The surface we are looking at is the edge of a beta sheet on an acyltransferase from Bacteroidales. It offers backbone for another strand to pair with, a patch of isoleucines to one side, and loops carrying an aspartate, a tyrosine and an arginine. A minibinder of 70 residues covers it.

The target sequence: MMIKVDSSCVINIGNNVIITNGRDYNPLSPNSRGSIFMSPNSQLYIGDLTGMSSPHIWVKNKILIGKNVNIGADCIILDNDCHSLDFKLRRRREIENNGFTPDYNSSFSSPITIEDDVLIGTRSIILKGVTIGSRSVIGAGSVVTRSIPADCIAGGNPCKVIRKINEQS

The starting binder: SIKKATKEFLKSLKAIFSDNTIDEDKVKYKSKEDDKIKSLEVKIRNKKGNAYLAKEIQKGDSDMITITKQ

In silico complex, binder last:
């Protein structure tokens, strides 16, 4: 698994966190391993009892993952655009003092929060500025561009609430 | 190889626990089923004195990493 964390970052991994790669631990995993990449001054928190398979996590601002979260195989959690929306900045190739291009340095970022007890289906994409509320379920293959309330089933691209989870057994 | 797997695991732990002490002298290696299952364990102490056990289990081209507070 590739992990690159700048010395200026804050990273905090909780108790009994499990990260797997490959198909022997999750048959839905790709052959490639997951990655964690953290830009200077970014923050990553992963709460107790959270598990994930072949995750792809890129932090420019802040990603907070709560307790008892299950993240399905090959999900992308990306709190930034990686590139500028300005094509003129995308053309600039000089490396600035922090080791990145003006294209990357000017890219927008906004915190992601995945609250406790959330389930995220395989091959979902969680984008900048999103909060996924506690106990909600995100369907496989979803692209989450807007926040999802607690206690919901949501899915699709763009991801939308399908129904609430208030069923009694 | 075991040396490469140990180096990669320690590099990952140092990236995650940069403010912690990693006891590299206490790395434990185990092999089962004719090298089909390999495990590495490393003890980690944070600056507050809390102890963690980081474990990596390799099975074929797959792995599982667990972090457990001691």
């Amino acid at each position: 698994m590739m992990i690159k964390v700048d010395s200026s970052c804050v990273i905090n991994i909780g108790n009994n966190v499990i990260i797997t790669n490959g198909r022997d631990y999750n048959p839905l995993s790709p052959n490639s391993r997951g990655s964690i990449f953290m830009s200077p001054n970014s923050q990553l928190y992963i709460g107790d009892l959270t598990g994930m398979s072949s995750p792809h996590i890129w932090v420019k601002n802040k990603i907070l993952i709560g307790k008892n979260v299950n993240i399905g195989a090959d999900c992308i959690i990306l709190d930034n655009d990686c590139h500028s929306l300005d094509f003129k900045l995308r053309r600039r190739r000089e490396i600035e003092n922090n080791g990145f291009t003006p294209d990357y340095n000017s890219s927008f970022s906004s915190p992601i929060t995945i609250e406790d007890d959330v389930l995220i289906g395989t091959r979902s994409i969680i984008l900048k500025g999103v909060t996924i509320g506690s106990r909600s379920v995100i369907g496989a293959g979803s692209v989450v561009t807007r926040s999802i309330p607690a206690d919901c089933i949501a899915g699709g691209n763009p991801c939308k609430v399908i129904r609430k989870i208030n069923e009694q057994s | 190889s075991i040396k490469k797997a140990t180096k990669e695991f320690l590099k990952s732990l140092k990236a995650i626990f940069s403010d912690n002490t990693i006891d590299e002298d206490k790395v434990k290696y185990k092999s089962k089923e004719d090298d089909k299952i390999k495990s590495l364990e490393v003890k980690i102490r944070n600056k507050k004195g809390n102890a963690y056990l980081a474990k990596e289990i390799q099975k074929g081209d797959s792995d599982m990493i667990t972090i457990t507070k001691q």

Every structure and every change in binding here is a computer prediction, not a measurement.

At the outset, the binder's fourth strand runs along target residues Asn15 to Asn21, its first helix rests against target Ile3 and Ile11, and the turn leading into the fourth strand meets target Asp24, Tyr25 and Arg33. Each variant makes one swap in the best design so far, which we will call the incumbent.

## Leucine in place of Ile16

The variant with leucine in place of binder Ile16, set against the starting design, is predicted to be an equivalent binder. On the helix, the isoleucine leans on target Ile3 and Ile11, while the leucine keeps only Ile3. These side chains have the same size and differ in where they branch, so in this setting they may bury about as well as each other. We keep the starting design.

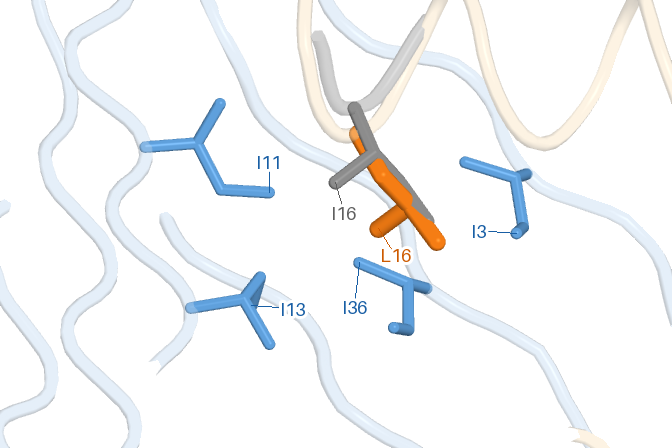
Leucine (orange) in place of binder Ile16 (gray), with target Ile3, Ile11, Ile13 and Ile36 in blue. Here and below, any dashes link polar atoms that lie close in one sampled model; the text follows the consensus of the predictions, so the two can differ.

## Isoleucine in place of Ser12

The variant with isoleucine in place of binder Ser12 is expected to bind on par with the incumbent. One helical turn from position 16, both old and new side chains lie against target Ile3. You might expect a greasy residue to suit that neighbor, but it finds no additional partner, and the serine stays.

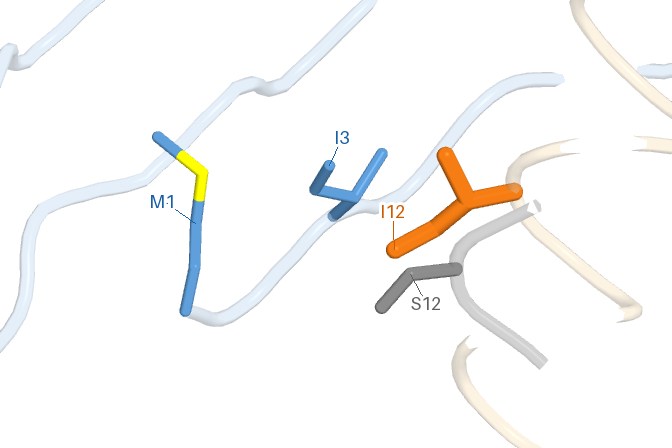
Isoleucine in place of binder Ser12, near target Met1 and Ile3.

## Threonine in place of Lys59

Putting threonine in place of binder Lys59 hurts predicted binding. From the third strand, the lysine stretches along target Asp24 and Tyr25, whereas the threonine cannot be placed reliably. A short, neutral side chain plausibly gives up both that reach and a favorable charge near the aspartate. We keep the lysine.

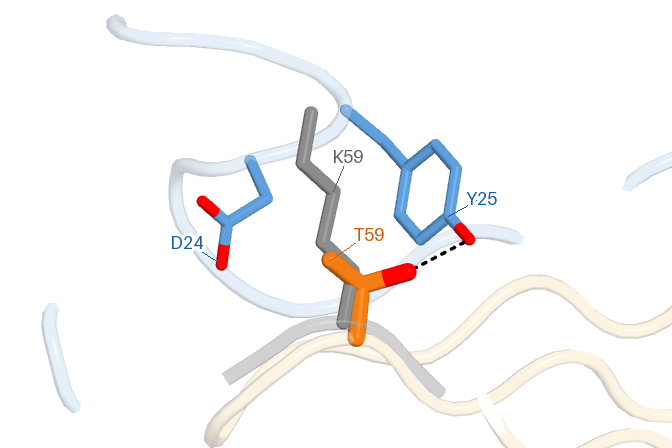
Threonine in place of binder Lys59, with target Asp24 and Tyr25.

## Leucine in place of Ile65

Now take leucine in place of binder Ile65; the computed verdict is beneficial. This residue sits in the middle of the fourth strand, and its backbone hydrogen-bonds to the backbone of target Ile19 before and after. The contacts therefore don't explain the gain, though leucine's shape may fit more comfortably beside the paired strands. This variant becomes the incumbent.

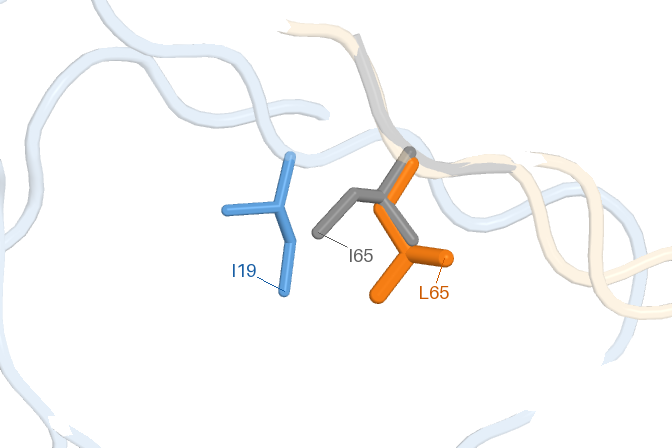
Leucine in place of binder Ile65, across from target Ile19.

## Glutamate in place of Asp61

The swap is glutamate in place of binder Asp61, and the modelled hold on the target is neither tighter nor looser. Either way, this loop residue hydrogen-bonds to target Arg33 through its own backbone. Lengthening the side chain preserves both that bond and the negative charge, which probably explains the indifference. Asp61 stays.

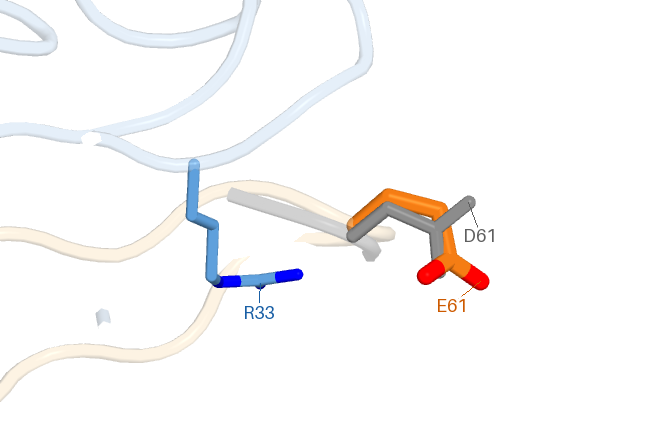
Glutamate in place of binder Asp61, beside target Arg33.

## Arginine in place of Ile16

The variant with arginine in place of binder Ile16, set against the incumbent, is predicted to be a far weaker binder. In the incumbent, the isoleucine nestles against target Ile3 and Ile13; the arginine has no dependable position. Burying a charge among hydrocarbon side chains is costly, and that is the likely trouble. The swap is dropped.

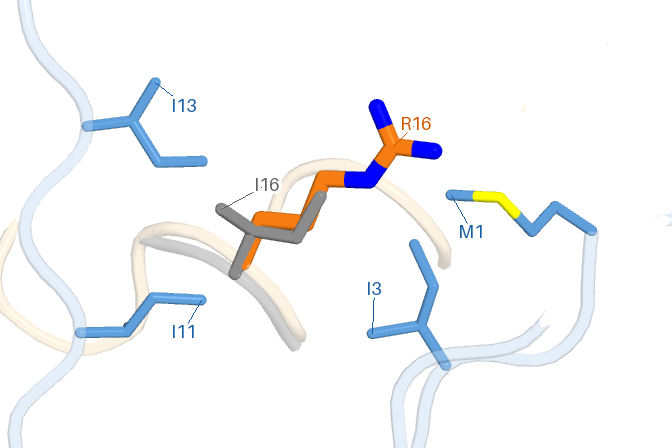
Arginine in place of binder Ile16, with target Met1, Ile3, Ile11 and Ile13.

## Leucine in place of Ile16, alongside Leu65

With Leu65 now in the binder, the variant with leucine in place of Ile16 is expected to bind more strongly than the incumbent. Both side chains touch target Ile3 and Ile13, and binder Thr68 actually loses its hydrogen bond to target Asn16, so the contacts offer no clear reason.

Remember that this same swap made no difference earlier. The two backgrounds differ only at position 65, which suggests that the best shape on the helix depends on what the strand carries. Both leucines go forward.

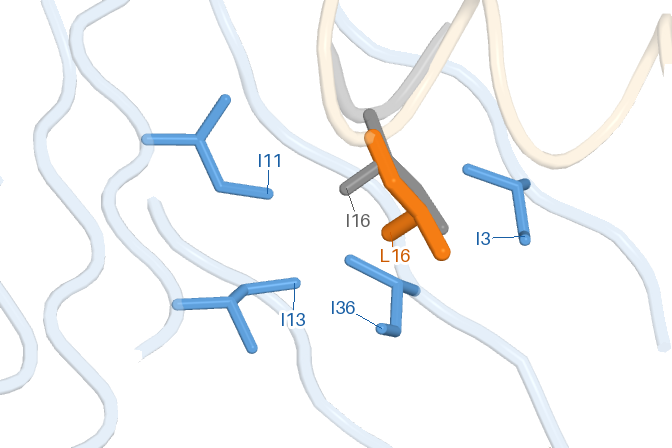
Leucine in place of binder Ile16, among target Ile3, Ile11, Ile13 and Ile36.

## Asparagine in place of Ser12

Putting asparagine in place of binder Ser12 helps predicted binding. In the incumbent, the serine only grazes target Ile3, while the asparagine settles against it. A somewhat longer side chain may close the gap while remaining polar enough for the rim of the interface. Asn12 joins the two leucines in the new incumbent.

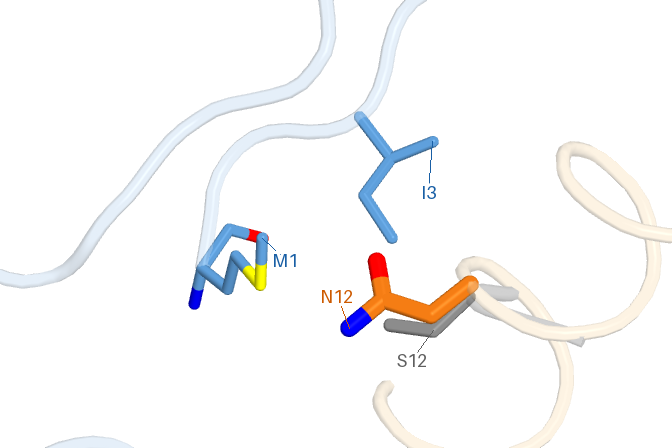
Asparagine in place of binder Ser12, near target Met1 and Ile3.

## Isoleucine in place of Thr66

For isoleucine in place of binder Thr66, the computed verdict is inconsequential. The threonine, on the fourth strand, just brushes target Val17 and Ile18. The isoleucine makes fuller contact with Ile18, and the backbone of binder Ile57 gains a hydrogen bond to target Tyr25. So added contacts need not make a better design, and we keep the threonine.

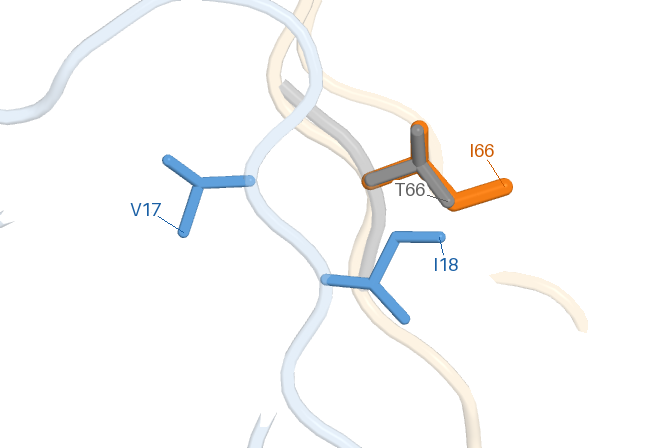
Isoleucine in place of binder Thr66, with target Val17 and Ile18.

## Lysine in place of Asp34

The swap is lysine in place of binder Asp34, and the predicted grip is essentially unchanged. Neither residue keeps up any contact with the target from this loop, which is presumably why even a reversal of charge goes unnoticed. The incumbent stands.

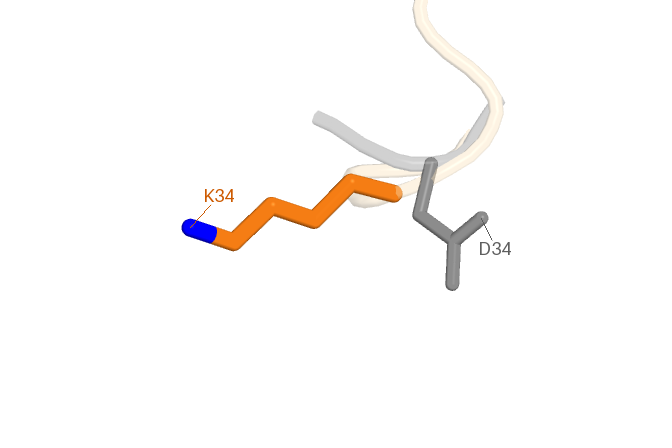
Lysine in place of binder Asp34, with no target residue near enough to show.

## Alanine in place of Leu65

The variant with alanine in place of binder Leu65, compared with the incumbent, is modelled as a far weaker binder. The backbone hydrogen bond to target Ile19 survives. Elsewhere, however, binder Phe17 comes away from target Ile13, and binder Lys69 no longer rests on target Asn15. The leucine's bulk seems to support the packing around it, something a lone methyl group cannot do. Leu65 stays.

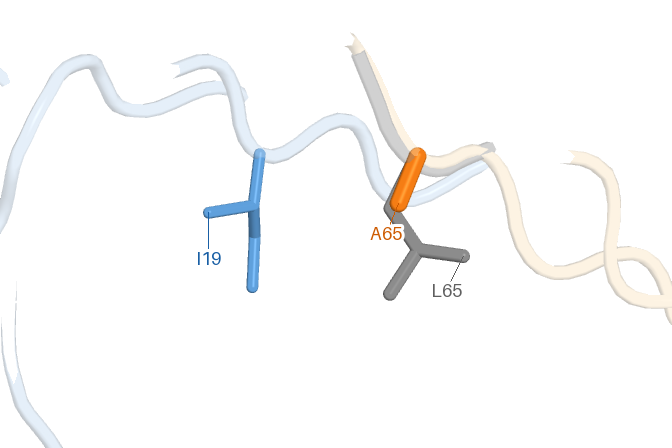
Alanine in place of binder Leu65, across from target Ile19.

## Histidine in place of Asp63

The variant with histidine in place of binder Asp63 is expected to bind more weakly than the incumbent. On the fourth strand, the aspartate pairs its backbone with target Asn21, adds a side-chain hydrogen bond to that residue, and forms a salt bridge with target Arg33.

Histidine keeps the backbone pairing, and it touches and hydrogen-bonds to Arg33, but the salt bridge and the extra bond to Asn21 are gone. A new backbone hydrogen bond from binder Ile57 to target Tyr25 apparently does not compensate. We keep the aspartate.

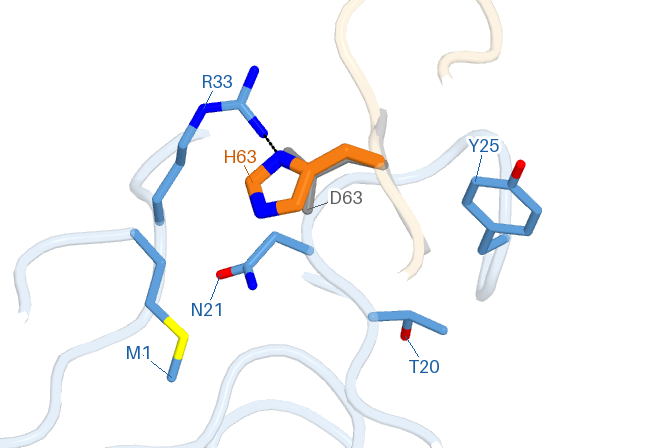
Histidine in place of binder Asp63, with target residues including Asn21, Tyr25 and Arg33.

## Leucine in place of Asn12

Putting leucine in place of binder Asn12 hurts modelled binding. Both residues sit against target Ile3, so that contact does not tell them apart. Since isoleucine earlier did no better than serine, a reasonable inference is that this helix position gains nothing from extra hydrocarbon, perhaps because it is partly exposed to water. Asn12 stays.

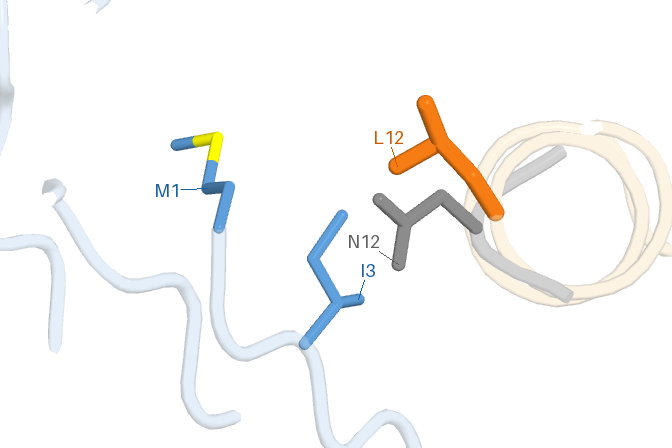
Leucine in place of binder Asn12, near target Met1 and Ile3.

## Glutamate in place of Ala15

Consider glutamate in place of binder Ala15; the predicted effect is inconsequential. The glutamate retains the alanine's contact with target Ile3 and reaches from the helix to hydrogen-bond with the backbone of target Val5. Binder Lys69 also picks up target Gly14. The new bond may only repay the cost of taking water from a carboxylate. We keep the alanine.

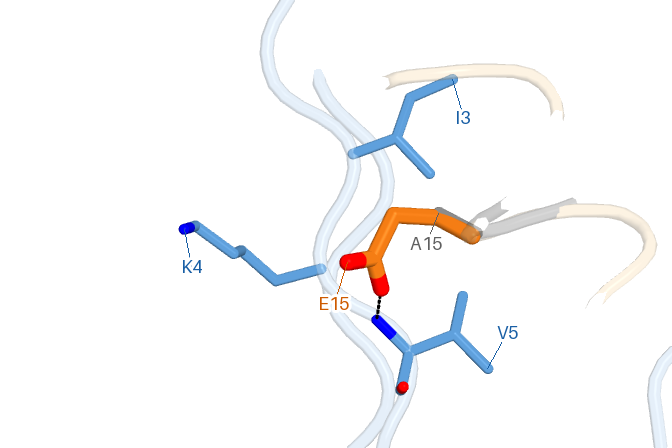
Glutamate in place of binder Ala15, beside target Ile3, Lys4 and Val5.

## Lysine in place of Ile67

The swap is lysine in place of binder Ile67, and the computed hold on the target is far looser. The isoleucine does two jobs on the fourth strand: its side chain covers target Ile13, and its backbone pairs with target Asn16 and Val17. With lysine, no trustworthy arrangement emerges. A charge facing the hydrophobic patch may unsettle both jobs at once. Ile67 stays.

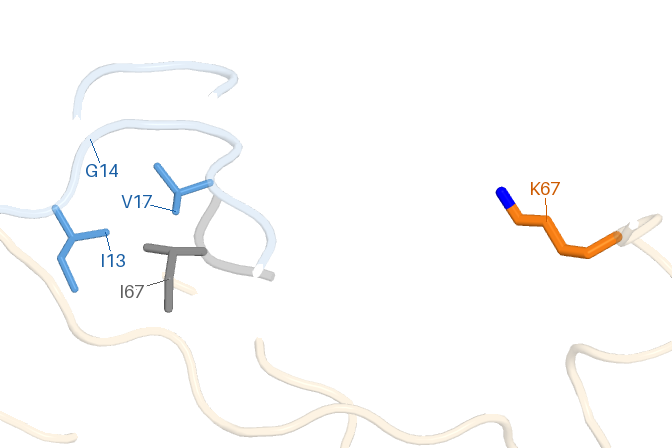
Lysine in place of binder Ile67, overlaid on the earlier design's pose, with target Ile13, Gly14 and Val17.

## Methionine in place of Leu16

The variant with methionine in place of binder Leu16, set against the incumbent, is predicted to bind about equally well. Methionine reaches the same target residues, Ile3 and Ile13. Being flexible, nonpolar and similar in volume, it can probably fill much the same space. With nothing gained, the leucine remains.

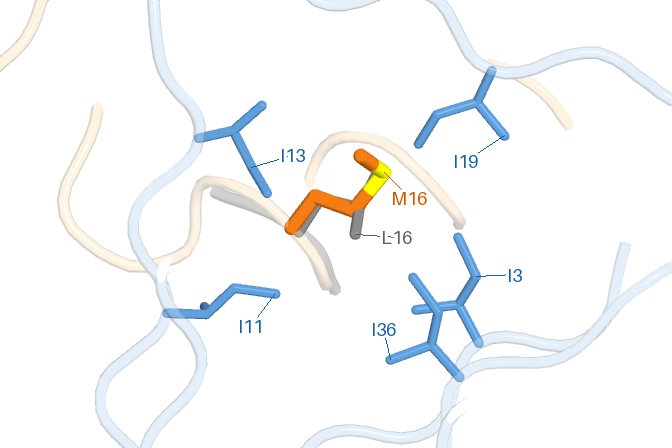
Methionine in place of binder Leu16, among target Ile3, Ile11, Ile13, Ile19 and Ile36.

## Valine in place of Leu16

The variant with valine in place of binder Leu16 is expected to bind far more weakly than the incumbent. Valine still touches target Ile3 and Ile13, and even adds Ile11, but its binder neighbor Phe17 loses contact with target Ile13. Valine is smaller and branches next to the backbone, which suits helices less well, so it may shift how this helix sits. We keep the leucine.

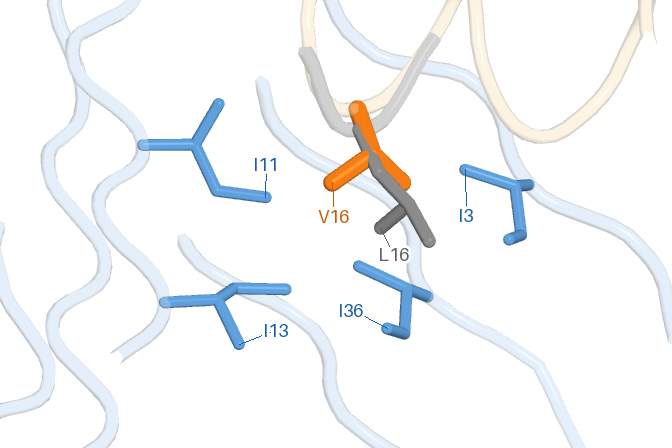
Valine in place of binder Leu16, among target Ile3, Ile11, Ile13 and Ile36.

## Arginine in place of Leu16

Putting arginine in place of binder Leu16 badly hurts predicted binding. Where the leucine lies against target Ile3 and Ile13, the arginine's placement is uncertain. This echoes what happens when it replaces isoleucine, and supports the inference that the patch has no room for a charge here. The incumbent stands.

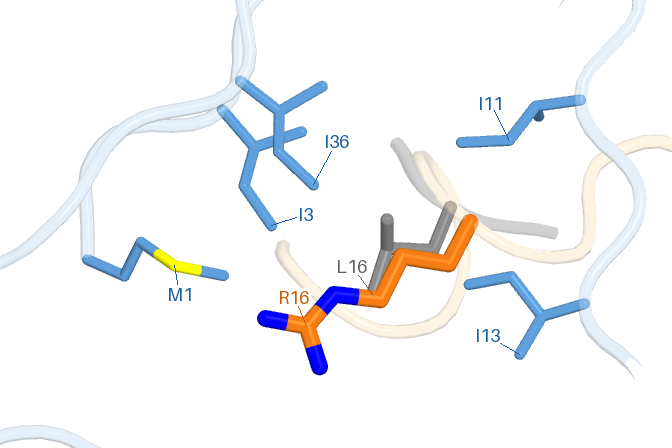
Arginine in place of binder Leu16, with target Met1, Ile3, Ile11, Ile13 and Ile36.

## What this target wants

The best design overall has asparagine in place of Ser12, leucine in place of Ile16 and leucine in place of Ile65. It is predicted to bind far better than the start, and its interface is modelled with confidence.

Its sequence: SIKKATKEFLKNLKALFSDNTIDEDKVKYKSKEDDKIKSLEVKIRNKKGNAYLAKEIQKGDSDMLTITKQ

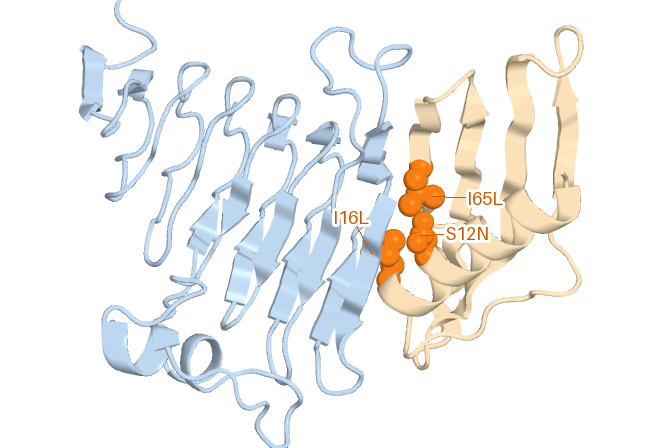
The whole final complex, with the target pale blue, the binder pale orange, and side chains that differ from the start as orange spheres.

The predictions favor a binder that extends the target's sheet, with binder positions 63, 65 and 67 pairing backbone to backbone with target Asn21, Ile19, Val17 and Asn16. Their side chains matter too. The preferred set is aspartate at 63, facing target Arg33; leucine at 65, ahead of isoleucine and far ahead of alanine; and a hydrophobic residue, here isoleucine, at 67.

Over target Ile3 and Ile13, the predictions favor leucine or methionine at binder position 16, with polar asparagine at 12. Binder Phe17 seems worth keeping against target Ile13, since that contact disappears in two of the large setbacks. By target Asp24, the long, positive Lys59 is preferred to threonine. Binder Ser62 and Met64 also engage the region around target Tyr25, though no variant tests them.

What the predictions advise against is a positive charge at binder position 16 or 67, a smaller side chain at 16 or 65, leucine at 12, and giving up the salt bridge at 63. Positions 15, 34, 61 and 66 tolerate the swaps tried without benefiting, even where new contacts appear.